The target is a bacterial nucleotidyltransferase domain-containing protein.

Target sequence: MSQISALGDLPPCTVEQINSVLRRFPEIRWVKLYGSRAMGRHRPGSDIDLAFSAPHDCSAALAGALEDLPTPYLVDVTHWESLRHEGLRRHIATVGLPWPEAHGHP

Starting antibody Fv, numbered sequentially along each chain: VH: QVQLVQSGAEVKKPGASVKVSCKASGYTFTEYDINWVRQAPGQGLEWMGEIDPGLDIAYYDEKFQGRVTMTRDTSISTAYMELSRLRSDDTAVYYCARSNYYTSRSLDYWGQGTTVTVSS VL: DIQMTQSPSFLSASVGDRVTITCRASQSVSHRLAWYQQKPEKAPKRLIYKAFRLSSGVPSRFSGSGSGTEFTLTISSLQPEDFATYYCQQHRPPFSTFGQGTKLEIK

Predicted structure:
């Protein structure tokens, strides 16, 4: 909980709203925050850039569900296994911060 | 100030090659991709590919695979696009444009364009 | 390959009109869509990125909307300097595709 509130300078309620959506996708193995928030170069309204690992690319359904959230933030999602851009892969690998576990206990 | 300044107009014969340069200034050259976009007379924009100048990796549109090479020289902050085996339908204005690969890959700054004319 | 289709291809309008241009993707691009304005013999200029974010220096009469496969550029009150050709671009890594363009002319 305290780790959630510190991540990327995000409100705890926003993190929980995102986690409520992530729990609907049990095939997701991990999520990482990347981009300006992960680098500490963000502004208060900066986007939330998430990379996720899953056996299949569910990014379209995930993005759609995240857009329905009543938050002021744009949440951008990238499927790790299908990402072919080496510059972006390297960025995620080097600066990516573990997103708080949305998949806890049953 | 971000600027992209391209080399001058070229006139080529069919079968030749052309190499267009794009000199970047006002930012850290290796932190952004350089894209190449062409526009035939009276036609729309056509994305050709991009180069990551930090990793020296290029990504080409399928249409140009085998004829295009995108390179860079980081010591002078310059990107290059070479198109070989030119045909008359390669007559176009060629633009370089900058994108950021981790936030938005839209093209925020554009060069002035380089006219390449291929005629016999 | 992601195909981008703009409609209409050609649009005639008067100063003060509200103008809408639509862009459709053959598969979802989420919000990774940009809009450009190009005047004759000039390089394109980015208007909108990430579907709805206004580029610096672009007048507020321009707005973007949509996500997934359907996107709209709106000019709320057309000005004389807005007569140009407009392009959408999807930019999902590593590839990019432009729409064919919409020419906006004075009626």
């Amino acid at each position: 909980m305290s780790q959630i509130s510190a991540l990327g300078d995000l409100p705890p309620c926003t993190v929980e709203q995102i986690n409520s959506v992530l729990r609907r996708f049990p095939e997701i193995r991990w999520v990482k925050l990347y981009g300006s928030r992960a680098m500490g170069r963000h502004r208060p309204g900066s986007d939330i850039d998430l990379a996720f690992s899953a056996p299949h690319d569910c990014s379209a359904a995930l993005a759609g569900a995240l857009e329905d959230l009543p938050t002021p933030y744009l949440v951008d999602v990238t499927h790790w296994e299908s990402l072919r851009h080496e510059g972006l892969r390297r960025h995620i690998a080097t600066v990516g911060l573990p997103w708080p576990e949305a998949h806890g206990h049953p | 100030q971000v600027q992209l300044v391209q080399s001058g107009a070229e006139v080529k014969k069919p079968g030749a090659s052309v190499k267009v340069s794009c000199k970047a200034s006002g930012y850290t050259f290796t932190e952004y991709d350089i894209n190449w976009v062409r526009q035939a007379p009276g036609q729309g924009l056509e994305w050709m590919g991009e180069i990551d100048p930090g990793l020296d990796i290029a990504y080409y549109d399928e249409k140009f695979q085998g004829r295009v090479t995108m390179t860079r020289d980081t010591s002078i902050s310059t990107a290059y696009m070479e198109l070989s085996r030119l045909r008359s339908d390669d007559t176009a204005v060629y633009y370089c444009a900058r994108s950021n690969y981790y936030t938005s890959r839209s093209l925020d700054y554009w060069g002035q364009g380089t006219t390449v004319t291929v005629s016999s | 390959d992601i195909q981008m289709t703009q409609s209409p291809s050609f649009l005639s309008a008067s100063v003060g009109d509200r103008v809408t241009i639509t862009c459709r993707a053959s598969q979802s691009v989420s919000h990774r869509l940009a809009w450009y304005q190009q005047k004759p013999e000039k390089a394109p200029k980015r208007l909108i990125y990430k579907a709805f974010r206004l580029s610096s220096g672009v007048p507020s009469r321009f707005s973007g909307s949509g996500s997934g496969t359907e996107f709209t550029l709106t000019i709320s009150s057309l000005q004389p300097e807005d007569f140009a050709t407009y392009y959408c671009q999807q930019h999902r890594p590593p590839f990019s595709t432009f729409g064919q363009g919409t020419k906006l002319e004075i009626k």

All structures and binding effects here are computed, not measured, and may be mistaken.

Trial 1 makes heavy-chain T103D in CDR-H3, and the modelled interface improves. Thr103 only grazes target Asp76, while Asp103 lies near target Asp47, a pairing of like charges that cannot explain the gain. Nearby, heavy-chain Tyr101 gains packing against target His91, so the benefit may be indirect. This variant becomes the running best.

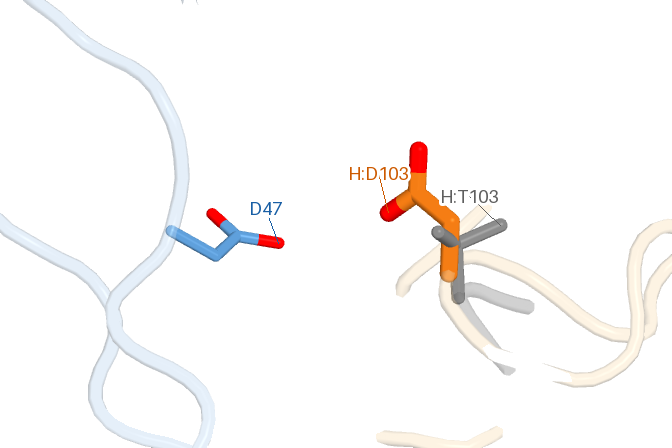
Heavy-chain T103D near target Asp47, with the old side chain gray, the new one orange and target residues blue. In every panel, a dashed line is a polar contact in that particular model; the description keeps to bonds found in a majority of the models.

In trial 2, light-chain H31R in CDR-L1 leaves predicted affinity about the same. His31 hydrogen-bonds to target Glu67 and rests against both Glu67 and Leu74. Arginine keeps that packing and forms a salt bridge with Glu67, apparently an even trade. The running best keeps histidine.

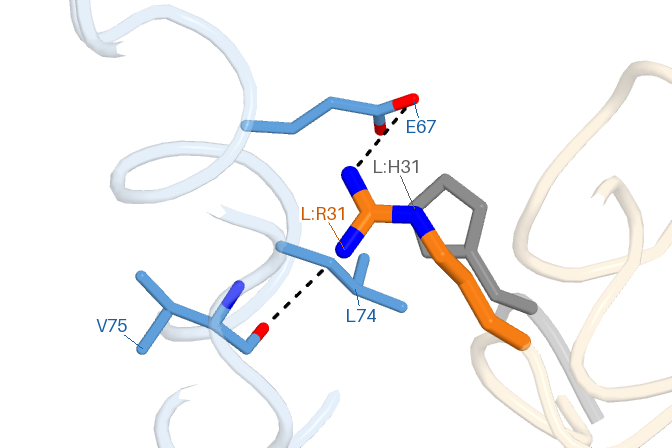
Light-chain H31R with target Glu67, Leu74 and Val75.

Trial 3 introduces heavy-chain D33H in CDR-H1, and computed binding goes down sharply. Asp33 hydrogen-bonds to target His85, and with histidine in its place the model cannot position the antibody reliably. A bulkier, mostly neutral ring is probably a poor substitute for the small carboxylate, and Asp33 stays.

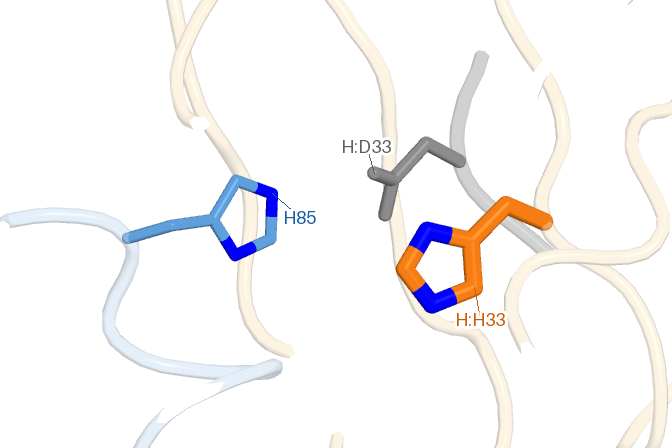
Heavy-chain D33H with target His85.

With heavy-chain L55W in CDR-H2, trial 4 is predicted to bind about as well as the running best. Leu55 lies against target Glu86 and Arg90, whereas tryptophan contacts only Arg90. The larger ring seems to be tolerated without adding anything, and it is not carried forward.

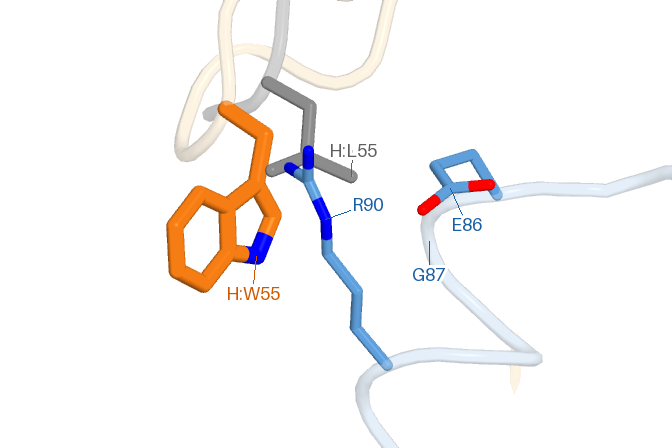
Heavy-chain L55W with target Glu86, Gly87 and Arg90.

Trial 5 reverses a charge with heavy-chain D103K, and computed binding hardly moves. The like-charge pairing with target Asp47 disappears, but lysine finds no lasting partner, and light-chain Lys50 loses its packing against Asp47. Since opposite charges fare alike, the gain in trial 1 may owe more to removing the beta-branched threonine than to adding an acid. Asp103 remains.

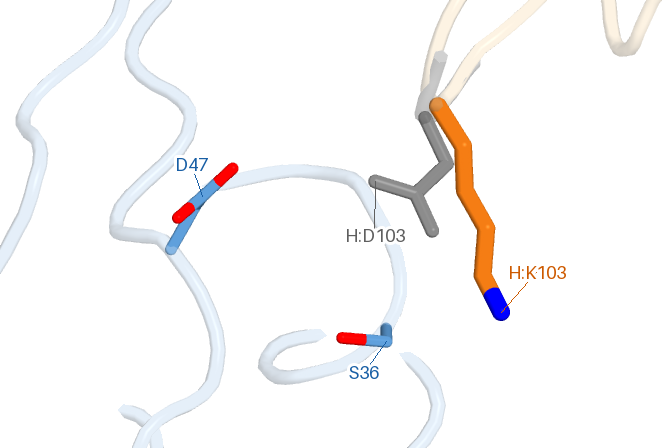
Heavy-chain D103K with target Ser36 and Asp47.

Light-chain H31N, in trial 6, makes the antibody less likely to bind, by the model. No dependable structure emerges, so the new contacts are unknown. Asparagine can form hydrogen bonds, but it may be too small to engage target Glu67 and Leu74 together as histidine and arginine do. The mutation is dropped.

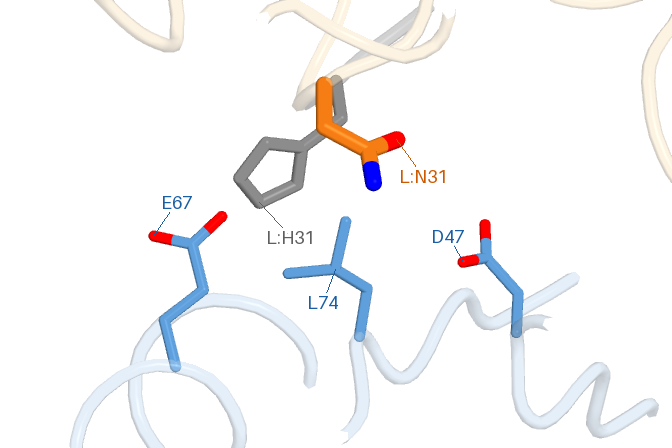
Light-chain H31N with target Asp47, Glu67 and Leu74.

In trial 7, heavy-chain Y59Q in CDR-H2 decreases predicted affinity. Tyr59 does two jobs, packing against target His85 and hydrogen-bonding to the backbone of target Glu86. The variant's placement is uncertain, but a flexible amide plausibly cannot replace a flat ring that holds a hydroxyl in position. Tyrosine is retained.

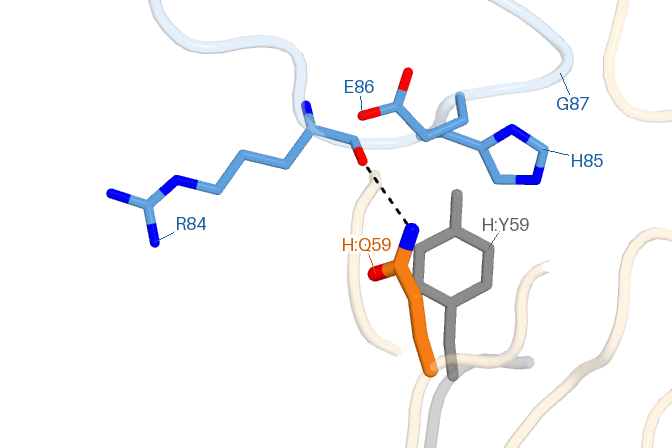
Heavy-chain Y59Q with target Arg84, His85, Glu86 and Gly87.

Trial 8 tries heavy-chain Y59W, which is also predicted to bind worse. Again the model settles on no trustworthy arrangement. Tryptophan is aromatic but larger than tyrosine and lacks its hydroxyl, which suggests that a ring alone is not enough. The running best is unchanged.

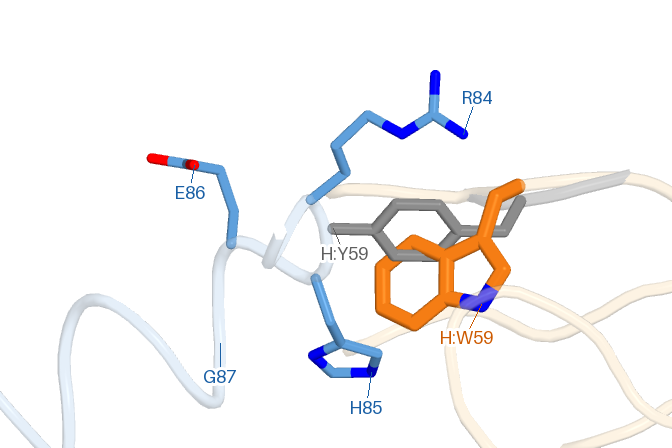
Heavy-chain Y59W laid onto the earlier design's pose, with target Arg84, His85, Glu86 and Gly87.

Trial 9 places light-chain P94F in CDR-L3, and the modelled interface deteriorates. Pro94 sits against target His85, whereas phenylalanine meets target Leu83 and the antibody shifts. Heavy-chain Tyr101 loses target His91, and light-chain Arg32 loses its hydrogen bond to the backbone of target Val77. The compact, rigid proline probably helps both chains seat together, and it stays.

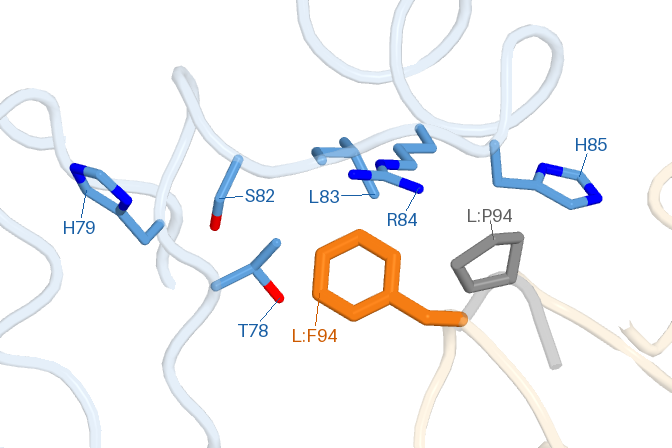
Light-chain P94F with target Leu83, Arg84, His85 and their neighbors.

In trial 10, light-chain S30L in CDR-L1 increases predicted affinity greatly. Ser30 scarcely reaches target Ala63, while leucine packs against Ser59 and Ala60 on that target helix. Small helical residues leave a shallow surface that a larger nonpolar side chain can cover, a likely source of the gain. Light-chain Phe95 also picks up contact with target Arg84. This variant is the new running best.

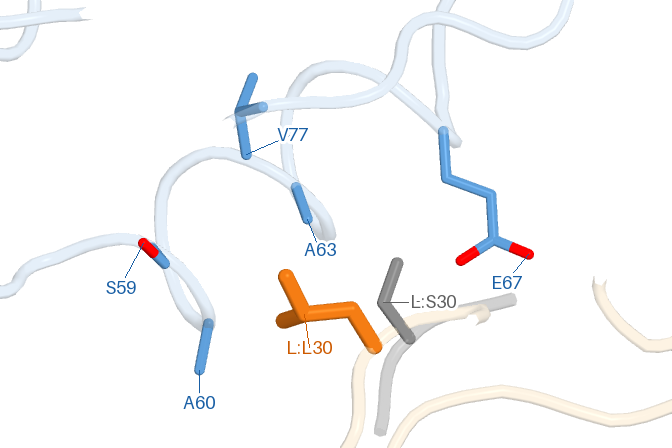
Light-chain S30L with target Ser59, Ala60, Ala63, Glu67 and Val77.

Trial 11 makes light-chain R32K, also in CDR-L1, and computed binding goes down. Arg32 engages a target strand through a salt bridge with Asp76 and hydrogen bonds to Thr78 and the Val77 backbone. Lysine keeps only the salt bridge, and light-chain Pro94 and Phe95 lose target Arg84. Charge alone seems insufficient where arginine's broad guanidinium group can serve several acceptors. Arg32 is kept.

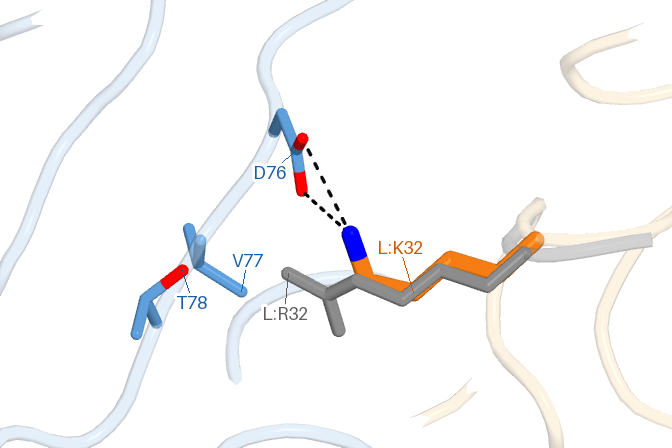
Light-chain R32K with target Asp76, Val77 and Thr78.

With light-chain H31D, trial 12 is predicted to bind far worse. The complex is too uncertain for contacts to be read. Aspartate is short, like asparagine, and would also put a negative charge beside target Glu67, likely turning a hydrogen bond into repulsion. His31 stays.

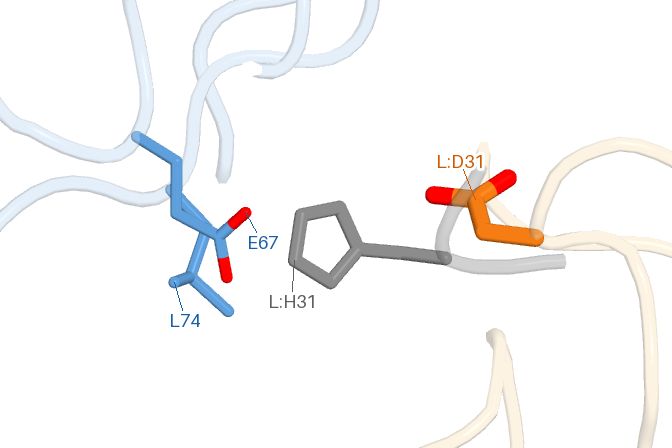
Light-chain H31D with target Glu67 and Leu74.

Trial 13 introduces light-chain L30H, and the modelled interface deteriorates severely. Histidine hydrogen-bonds to target Ser59 and packs against Ser59 and Ala63, but leucine's contact with target Ala60 goes, as does that of light-chain Phe95 with target Arg84. With serine and histidine both well behind leucine, nonpolar packing appears to matter more here than a hydrogen bond. The running best keeps Leu30.

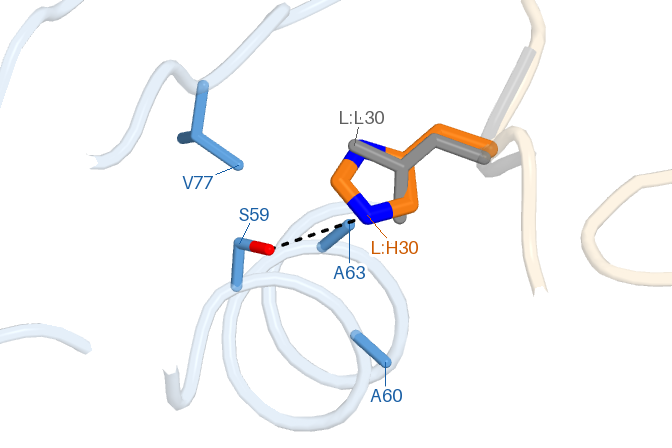
Light-chain L30H with target Ser59, Ala60, Ala63 and Val77.

Trial 14 repeats heavy-chain Y59W, now alongside light-chain Leu30, and predicted affinity decreases steeply. Tryptophan leans on target Glu86 but loses tyrosine's backbone hydrogen bond and its packing against target His85. Heavy-chain Tyr101 also parts from target His91, and light-chain Pro94 and Phe95 from target His85 and Arg84, respectively. Light-chain Lys50 gains a salt bridge with target Asp49, and light-chain Arg92 a hydrogen bond to target Ser59, but these apparently do not compensate. Tyr59 remains.

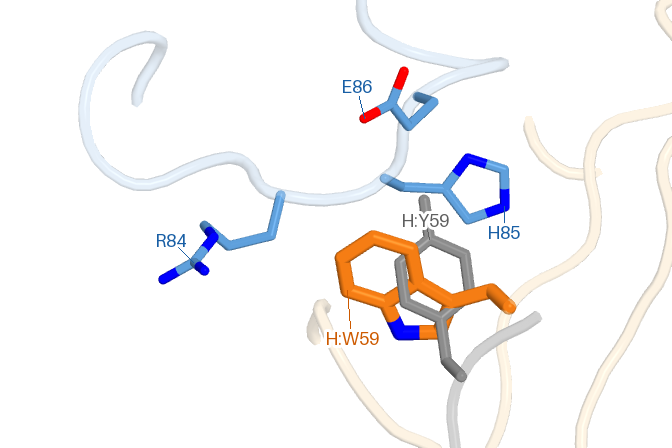
Heavy-chain Y59W with target Arg84, His85 and Glu86.

In trial 15, the mutation is heavy-chain S106G in CDR-H3, and computed binding goes up. Neither residue holds a stable contact with the target, so direct interactions do not explain it. Glycine allows more backbone conformations and may let the loop adjust, consistent with heavy-chain Asp103 no longer lying near the like charge of target Asp49. The mutation joins the running best.

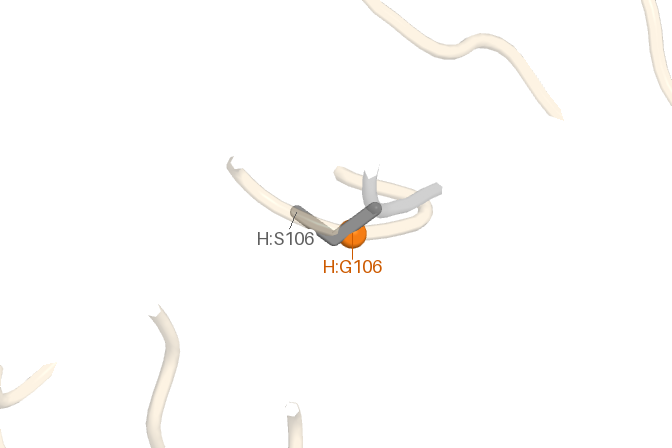
Heavy-chain S106G, with no target residue close enough to draw.

Trial 16 makes light-chain S28P in CDR-L1, and the modelled interface is about as good as before. Serine only brushes target Ala60, and proline packs against it. The added contact may be too minor to matter, and the mutation is not kept.

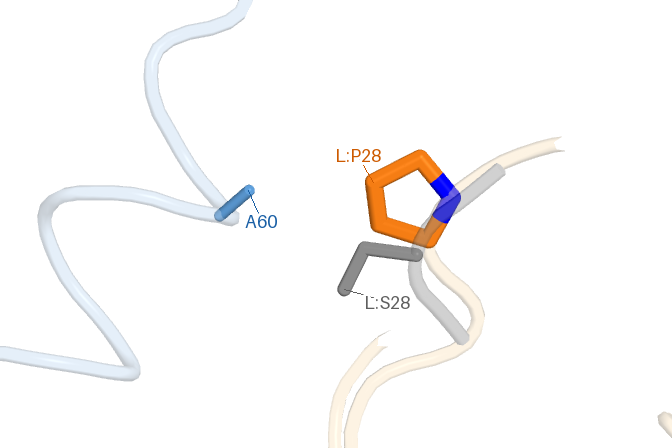
Light-chain S28P with target Ala60.

The best design in the series combines heavy-chain T103D and S106G with light-chain S30L. It is predicted to bind far better than the start, with a confidently modelled interface.

Its sequence is: VH: QVQLVQSGAEVKKPGASVKVSCKASGYTFTEYDINWVRQAPGQGLEWMGEIDPGLDIAYYDEKFQGRVTMTRDTSISTAYMELSRLRSDDTAVYYCARSNYYDSRGLDYWGQGTTVTVSS VL: DIQMTQSPSFLSASVGDRVTITCRASQSVLHRLAWYQQKPEKAPKRLIYKAFRLSSGVPSRFSGSGSGTEFTLTISSLQPEDFATYYCQQHRPPFSTFGQGTKLEIK

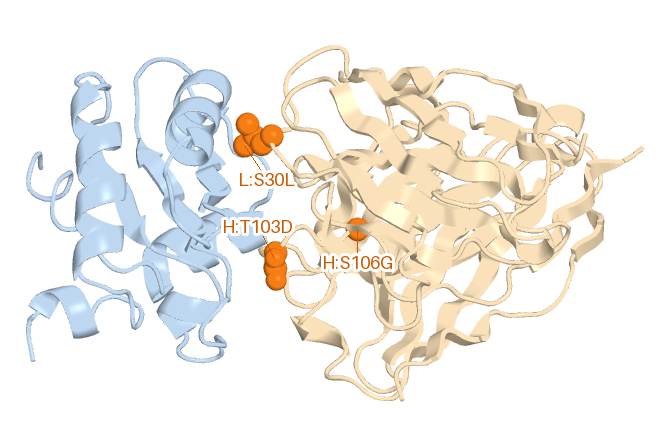
The final complex, with the target pale blue, the binder pale orange and side chains that differ from the start as orange spheres.

Against this target, the predictions favor a close fit around its Arg84–His85 loop and the following helix. That means a small acid at heavy-chain 33, tyrosine at heavy-chain 59 and compact proline at light-chain 94. Heavy-chain Tyr101 and light-chain Phe95 add aromatic packing there, although neither is varied.

In light-chain CDR-L1, the model prefers nonpolar leucine at 30 against the target's Ser59–Ala63 helix, histidine or arginine at 31 to span target Glu67 and Leu74, and arginine at 32 for the target's Asp76–Thr78 strand. Light-chain Lys50 and Arg53, also unvaried, pair with target Asp47. In heavy-chain CDR-H3, aspartate or lysine at 103 and glycine at 106 are favored, probably for indirect reasons.

The predictions argue against serine or histidine at light-chain 30, short polar or acidic residues at light-chain 31, a bulky ring at light-chain 94, histidine at heavy-chain 33 and glutamine at heavy-chain 59. They also disfavor seemingly conservative swaps that give up specific hydrogen bonds, such as lysine at light-chain 32 or tryptophan at heavy-chain 59.